The binder covers an exposed strand edge on a DUF4262 domain-containing protein, along with the loop leading into that strand and the helices on either side.

Target sequence: MVPEDEIGPGFAYTIGLSHTHGASELAMFGLDVHAMHRMLNRLGAKSAAGTVLTEGQRHSDVADGHQVALRQVDLRWYRTFFGKAIGFYRRPPFPVSQVAWPDVDDRFHWEEQAEEGHRESQPQLWLPPSEHPVGTWTAEL

Starting minibinder, 63 residues: MLVLIVYKKGGEPVAIAVDRPDENGKLREVLRLDLENASEEEREKMMEVFEEELEELLEEEQQ

In silico complex, binder last:
């Protein structure tokens, strides 16, 4: 349940990885702001040090005690999530990878066995918008 | 590297913050745009200023 102030977790992403290192920017959804910033910092540092971050990878040294998963964002989401809220990124298409975080049993929100509430915690931005189920992150269709 | 954070209320963006880690890895907010109580006209002007300031920060990061 979202905190009473109704300003809940949104999303966060890196700025500078694609320009400086030719790597994907990293985006994260639905966690506490400090947690998302910490995890993006850790992955960004790995990328800056030369680790290649690609679709399908899992990393166990980013979220304490859990793996995160990398999924490449479909370009058609850029105007939905990045263009409307953050117009300064008017020049796609630099690549963006979604950093997915799992439930307490290390199940990701796209997996059948994930906890019911966890499935709504994050979008599935590797799917084209036309294939994405209607939910918390896509209610405005 | 900078980290941009979009805060939401009821599904609508209400603030955008930009952070840079300090030497100890702590969050250091270097830019912020608060949109919650702004009219549409105010939001457009505030966004233009925010974009200019963010561009300057990104140029500094490229050094």
């Amino acid at each position: 349940m979202v905190p009473e102030d109704e300003i809940g977790p949104g999303f966060a992403y890196t700025i500078g990885l694609s320009h400086t290192h030719g790597a994907s920017e990293l985006a994260m959804f639905g966690l506490d702001v400090h947690a998302m910033h910490r995890m993006l910092n850790r992955l960004g540092a790995k990328s800056a040090a030369g680790t290649v971050l690609t679709e399908g990878q899992r990393h166990s040294d980013v979220a304490d005690g859990h793996q995160v998963a990398l999924r490449q964002v479909d370009l058609r989401w850029y105007r939905t999530f990045f263009g409307k809220a953050i117009g300064f990124y008017r020049r796609p298409p630099f690549p963006v990878s979604q950093v997915a975080w799992p439930d307490v049993d290390d199940r990701f929100h796209w997996e059948e066995q994930a906890e019911e509430g966890h499935r709504e915690s994050q979008p599935q931005l590797w799917l084209p918008p036309s294939e994405h189920p209607v939910g918390t992150w896509t209610a405005e269709l | 590297m900078l980290v941009l954070i979009v805060y939401k209320k009821g599904g609508e963006p209400v603030a955008i913050a930009v952070d840079r880690p300090d030497e100890n890895g702590k969050l250091r907010e270097v830019l912020r745009l608060d949109l919650e109580n702004a009219s549409e006209e105010e939001r457009e002007k505030m966004m233009e200023v925010f974009e200019e300031e963010l561009e300057e920060l990104l140029e500094e990061e490229q050094q």

The binder's first strand pairs with that edge, with backbone hydrogen bonds from L2, L4, V6 and K8 to target I15, Y13, F11 and G8. Its second and third strands reach the target helix carrying H37 and N41, while its own helix lies against target I15, H19 and F88. All structures and binding effects described here are computed predictions, not measurements.

Each design is compared with its parent, the best design so far. Residues belong to the binder unless marked as the target's.

## Design 1: positions 5 and 62

With I to A at position 5 and Q to L at position 62, the design scores above the starting sequence and becomes the parent. In the first strand, A5 stays against target A12 and trades target V33 for H37. At the helix's end, L62 hydrogen bonds to target H19 through the backbone and adds contacts with target G16 and F88. Nearby, F50 and L54 settle against target K84, and E55 forms a salt bridge with target R90. A better-seated helix may explain the gain, though either substitution could be responsible.

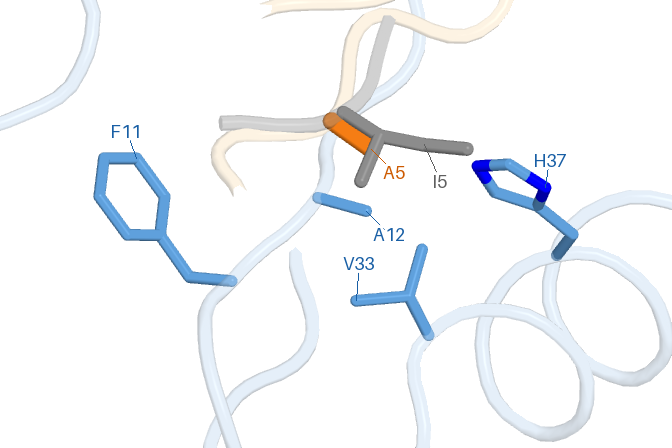
I to A at position 5 near target A12, V33 and H37, with the old side chain gray, the new one orange and target residues blue. Dashes in these pictures mark polar contacts in a single prediction; the text counts only contacts that most of the models share.

## Design 2: positions 6 and 54

V to Y at position 6, with L to D at position 54, scores far below the parent. V6 rested against target F11 and L54 against target K84, but this binder cannot be placed reliably. Tyrosine may crowd the paired strands, and aspartate may put a charge where nonpolar packing is needed.

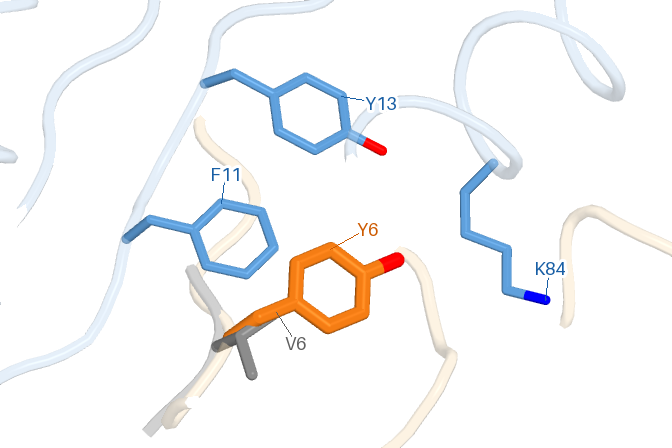
V to Y at position 6, with target F11, Y13 and K84.

## Design 3: positions 2 and 9

Combining L to S at position 2 and K to Y at position 9 scores below the parent. S2 keeps the backbone bond to target I15. K9 lay along target D5, E6 and I7, whereas tyrosine only grazes target E6. Losing a positive charge beside this acidic loop is one plausible cost, and losing leucine's bulk is another.

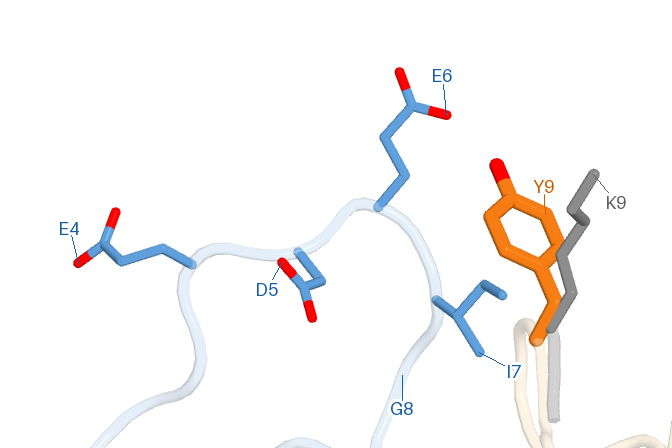
K to Y at position 9, beside target E4 through G8.

## Design 4: positions 19 and 27

D to V at position 19 and L to M at position 27 leave the design level with the parent, which is retained. Valine replaces a hydrogen bond to target H37 with nonpolar contact, and methionine covers target H37 and N41 as leucine did. That hydrogen bond appears dispensable.

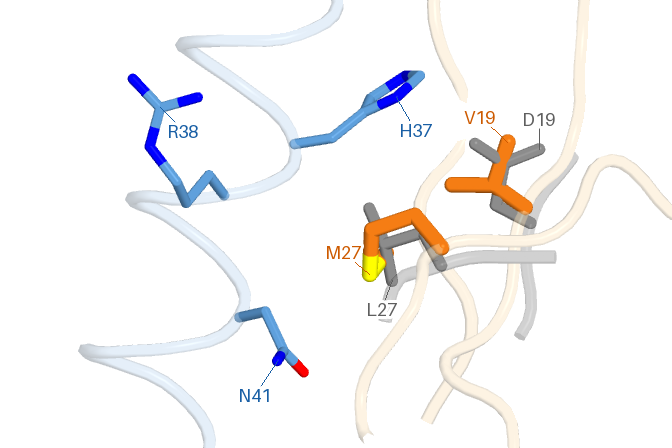
L to M at position 27 and D to V at position 19, with target H37, R38 and N41.

## Design 5: positions 7 and 47

Y to I at position 7, together with M to E at position 47, scores about the same as the parent, and neither is kept. Tyrosine's packing against target I7 and V33 dwindles to a light touch on the latter. Position 47, in the helix, loses only a marginal contact with target K84.

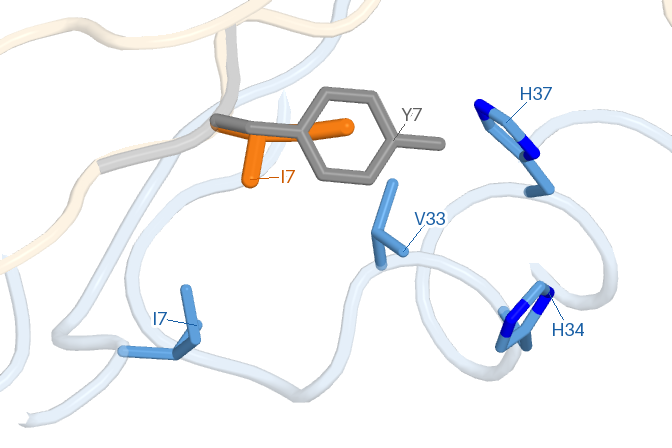
Y to I at position 7, near target I7 and V33.

## Design 6: positions 21 and 25

The design carrying P to A at position 21 and G to R at position 25 scores below the parent. Both original residues engaged target N41, proline by packing and glycine through a backbone hydrogen bond. Alanine hardly reaches it and arginine finds no lasting partner, suggesting a looser hold on this target helix.

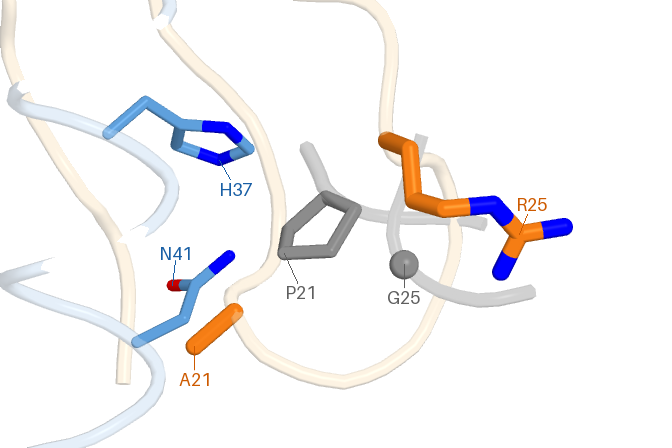
G to R at position 25 and P to A at position 21 near target H37 and N41, with the old binder overlaid on the new pose.

## Design 7: positions 21 and 55

P to K at position 21, with E to R at position 55, scores above the parent, and both carry forward. Lysine keeps the packing against target N41 and adds a hydrogen bond, which proline cannot donate. R55 gives up the salt bridge to target R90 and has no steady contact here. The new bond may drive the gain, but it is not tested alone.

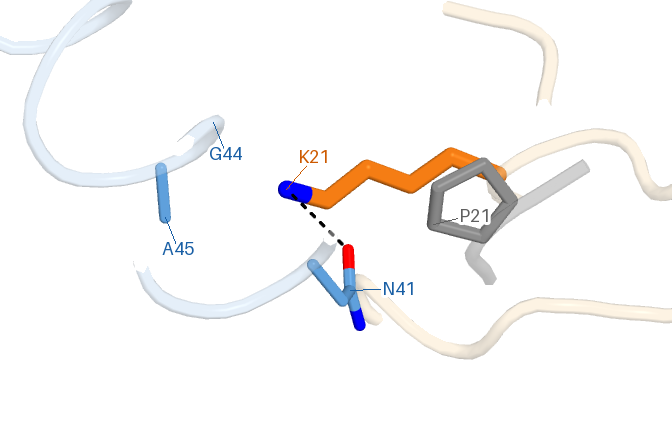
P to K at position 21, with target N41, G44 and A45.

## Design 8: positions 8 and 62

With K to V at position 8 and L to E at position 62, the design scores far below the parent. V8 preserves the contacts with target G8 and G10. E62 stays beside target H19 but loses target F88, and E51 loses its salt bridge to target K84. Glutamate probably suits the aromatic patch poorly, though valine may contribute to the drop.

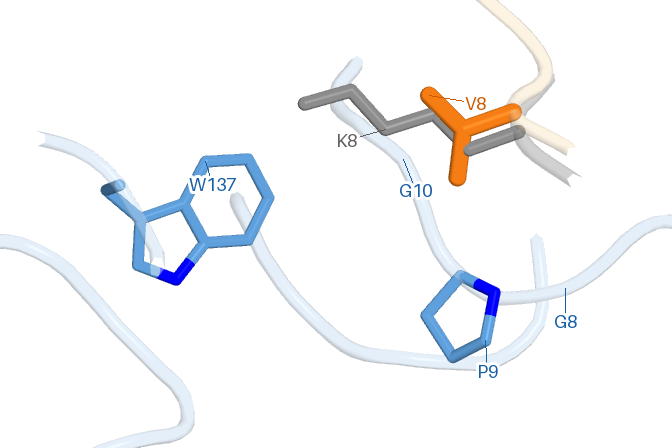
K to V at position 8, with target G8, P9, G10 and W137.

## Design 9: positions 2 and 54

Pairing L to N at position 2 with L to P at position 54 scores far below the parent. The leucines supplied a backbone bond to target I15 and packing against target K84, respectively, and now no dependable arrangement emerges. Proline, lacking a backbone amide hydrogen, may disrupt the binder's helix.

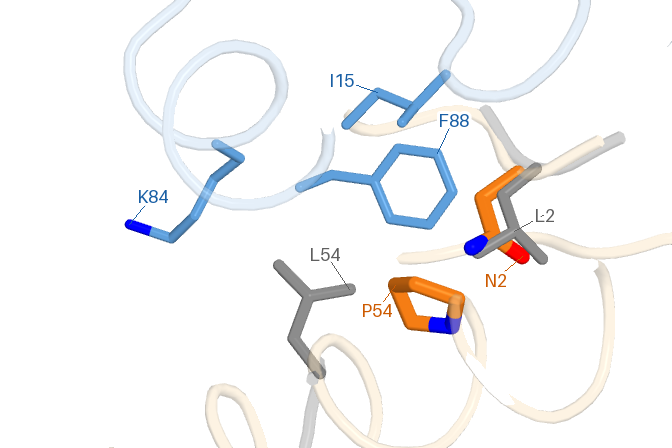
L to N at position 2 and L to P at position 54, with target I15, K84 and F88.

## Design 10: position 44

E to R at position 44 scores on a par with the parent and is not adopted. Neither side chain at this helix position engages the target steadily, which probably explains why reversing the charge matters so little.

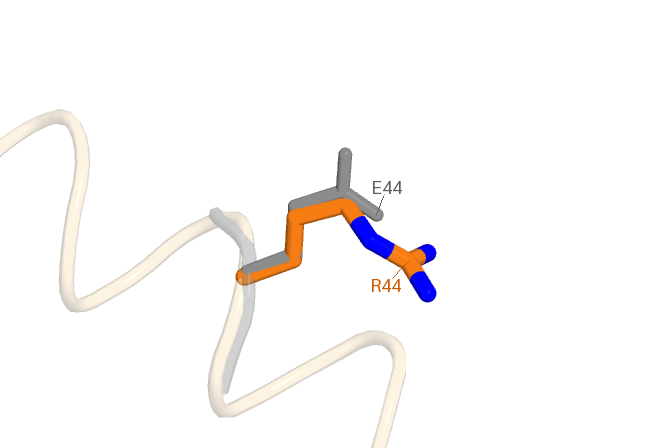
E to R at position 44, with no target residue close enough to draw.

## Design 11: positions 7 and 10

Y to Q at position 7 and G to H at position 10 make no appreciable difference, so the parent stands. Glutamine only brushes target I7 and V33, and the loop histidine loses glycine's faint contacts with target E4 and E6. Again, the tyrosine ring seems to add little.

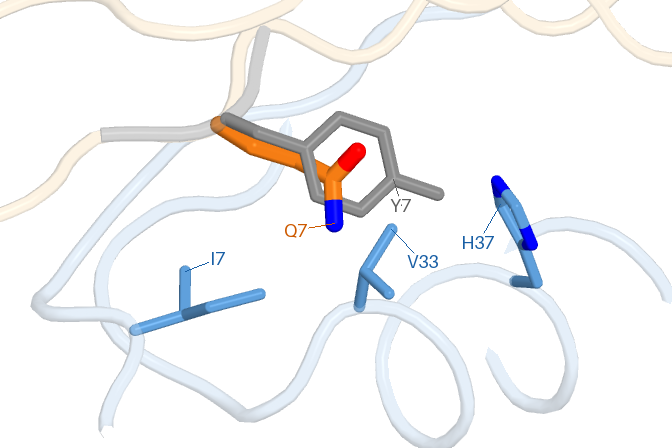
Y to Q at position 7, with target I7, V33 and H37.

## Design 12: positions 2 and 3

L to I at position 2, with V to E at position 3, scores far below the parent. The backbone bond to target I15 survives. V3 rested against target H37, while glutamate hydrogen bonds to it and touches target T14. These contacts do not explain the drop, though partly burying a charge could.

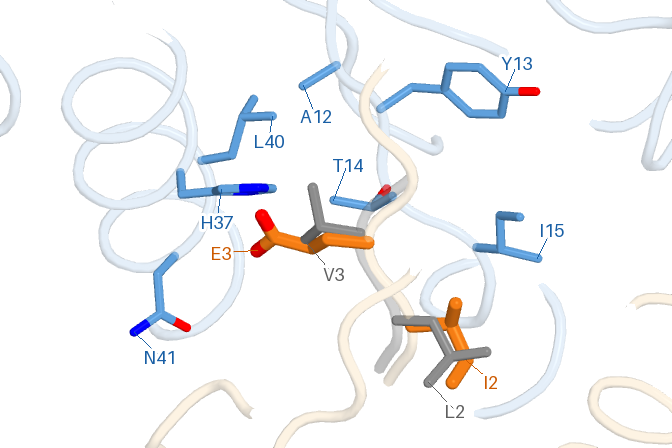
V to E at position 3 and L to I at position 2, near target T14, I15 and H37.

## Design 13: positions 4 and 19

After L to W at position 4 and D to Q at position 19, the design scores far below the parent. Its placement on the target becomes uncertain. L4 fitted among target Y13, I15 and K84, whereas D19 scarcely reached target H37, so crowding by tryptophan is the likelier cause.

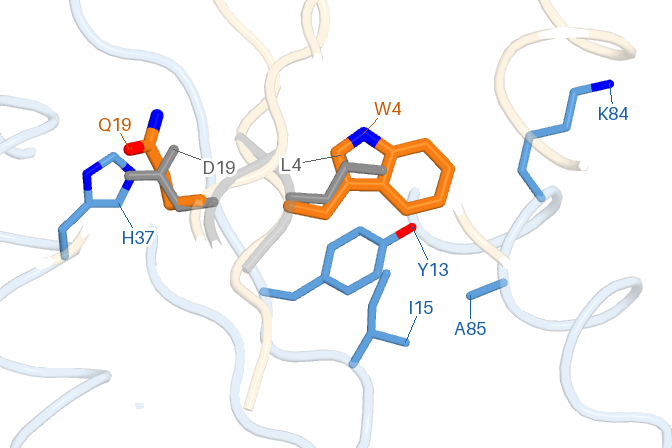
L to W at position 4 and D to Q at position 19, with target Y13, I15, H37 and K84.

## Design 14: position 7

On its own, Y to R at position 7 scores level with the parent and is not kept. Packing against target I7 and V33 gives way to glancing contacts along the target loop, including its D5. This single substitution shows most directly that the predictions do not depend on the ring.

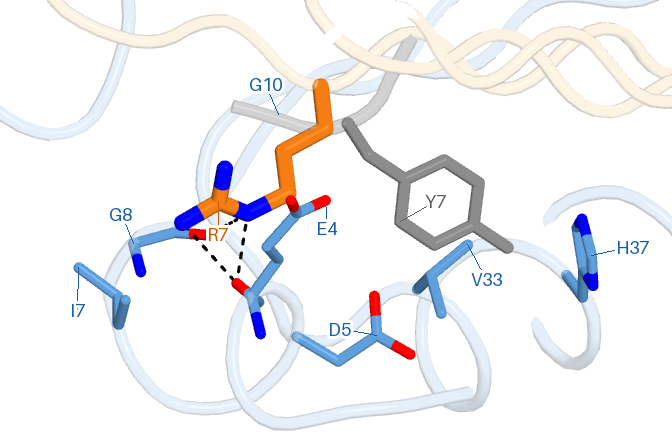
Y to R at position 7, near target D5, I7, G8 and V33.

## Design 15: position 27

L to Q at position 27 scores below the parent. Glutamine still lies against target H37 but replaces packing on target N41 with a hydrogen bond, while K21 and G25 lose their bonds to that residue. A nonpolar side chain, like leucine or the earlier methionine, may serve better because it does not compete with those neighbors.

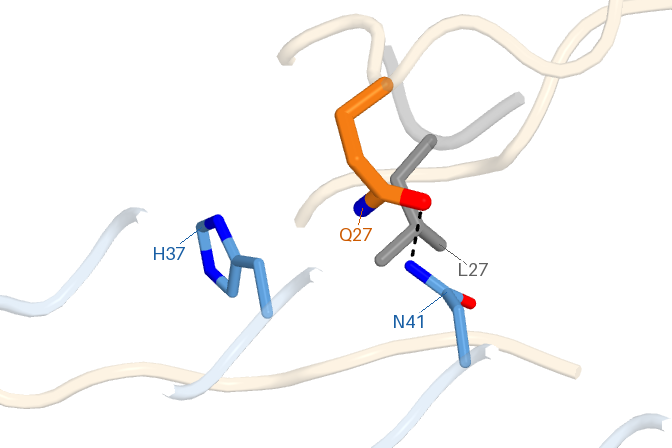
L to Q at position 27, with target H37 and N41.

## Design 16: positions 26 and 58

K to T at position 26, with L to M at position 58, roughly matches the parent, which stays. Position 26 loses only a slight touch on target N41. Flexible methionine keeps leucine's contacts with target I15 and F88 and reaches target K84, without evident benefit.

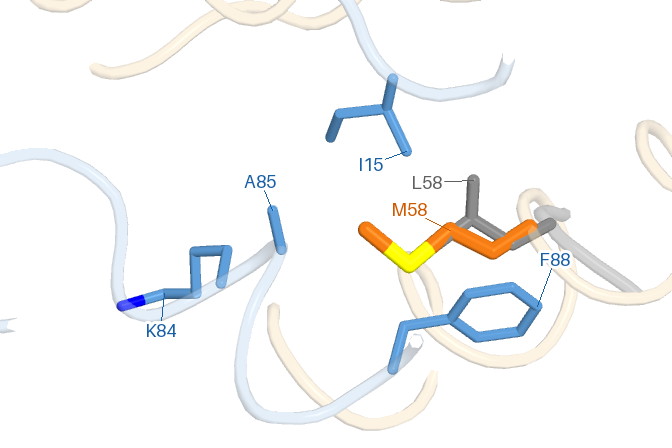
L to M at position 58, with target I15, K84 and F88.

## Design 17: positions 4 and 8

The combination of L to Q at position 4 and K to V at position 8 scores far below the parent. The binder shifts on the target. Q4 keeps its backbone bond but loses the packing against target Y13, I15 and K84, and V8 leaves the target loop. V8 held its contacts in design 8, which points toward the polar Q4 as a cause of the shift, although both valine-bearing designs fare badly.

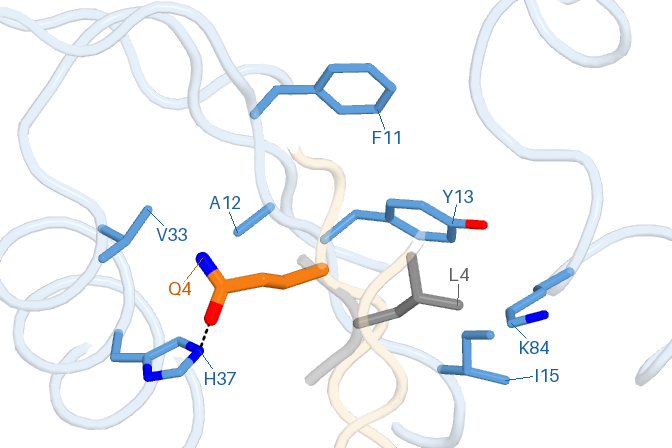
L to Q at position 4, near target Y13, I15 and K84.

## Design 18: position 58

L to V at position 58 scores above the parent and carries forward. Valine keeps the contact with target I15, while both it and L62 lose target F88, and K9 gains target E6. The contacts offer no clear explanation, but a smaller side chain may let the helix sit more comfortably.

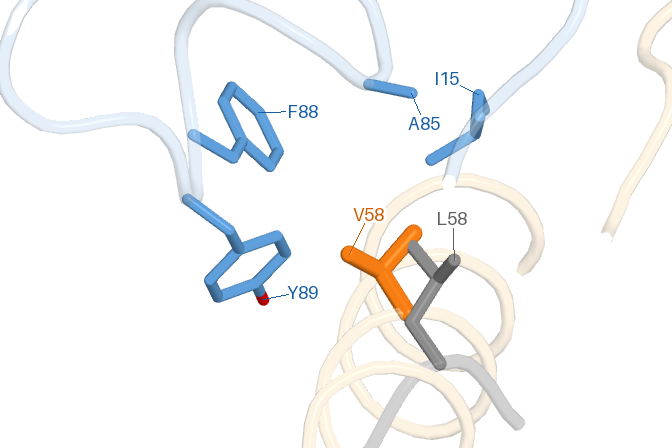
L to V at position 58, with target I15, F88 and Y89.

## Design 19: positions 21 and 58

With K to T at position 21 and V to F at position 58, the design scores far below the parent. Threonine preserves the packing and hydrogen bond with target N41. Phenylalanine reaches beyond target I15 to target F88 and Y89, but L62 loses its backbone bond to target H19. The ring may displace the helix's end, though its effect cannot be separated from threonine's.

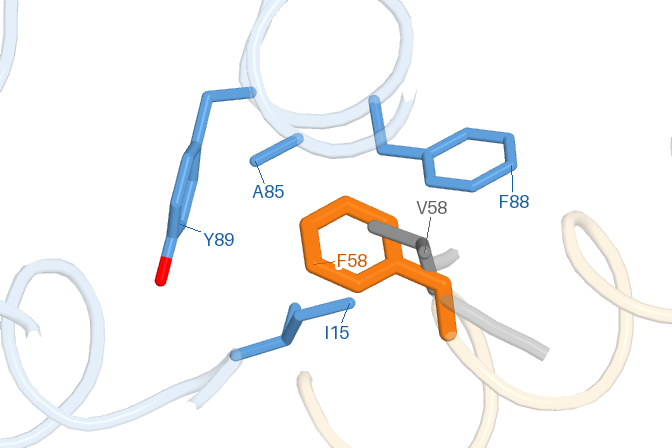
V to F at position 58, with target I15, F88 and Y89.

## The resulting binder

Design 18 is the best overall, carrying A5, K21, R55, V58 and L62. It scores far above the start, and its interface is predicted with confidence. In this model A5 meets target V33, R55 lies against target F88, and L62 touches target H19 and Y89.

Final sequence: MLVLAVYKKGGEPVAIAVDRKDENGKLREVLRLDLENASEEEREKMMEVFEEELRELVEEELQ

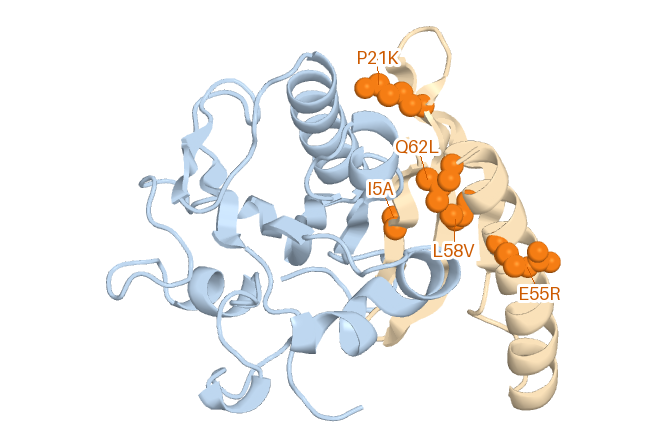
The final complex, with the target pale blue, the binder pale orange and side chains that differ from the start as orange spheres.

## What this target wants

The predictions favor a strand paired to the target's edge through binder positions 2, 4, 6 and 8, with modest nonpolar side chains at positions 3 to 6 and lysines at 8 and 9 beside the acidic loop. Around target N41, they favor a hydrogen-bond donor at 21, glycine at 25 and a nonpolar residue at 27. Along the binder's helix, they favor leucine at 54 and 62 and a compact valine at 58. Positions 7 and 44 tolerate change.

The predictions disfavor glutamine at 27. They also disfavor designs with acidic residues at 3, 54 or 62, large aromatics at 4, 6 or 58, glutamine at 4, or proline at 54, although those warnings all come from paired substitutions.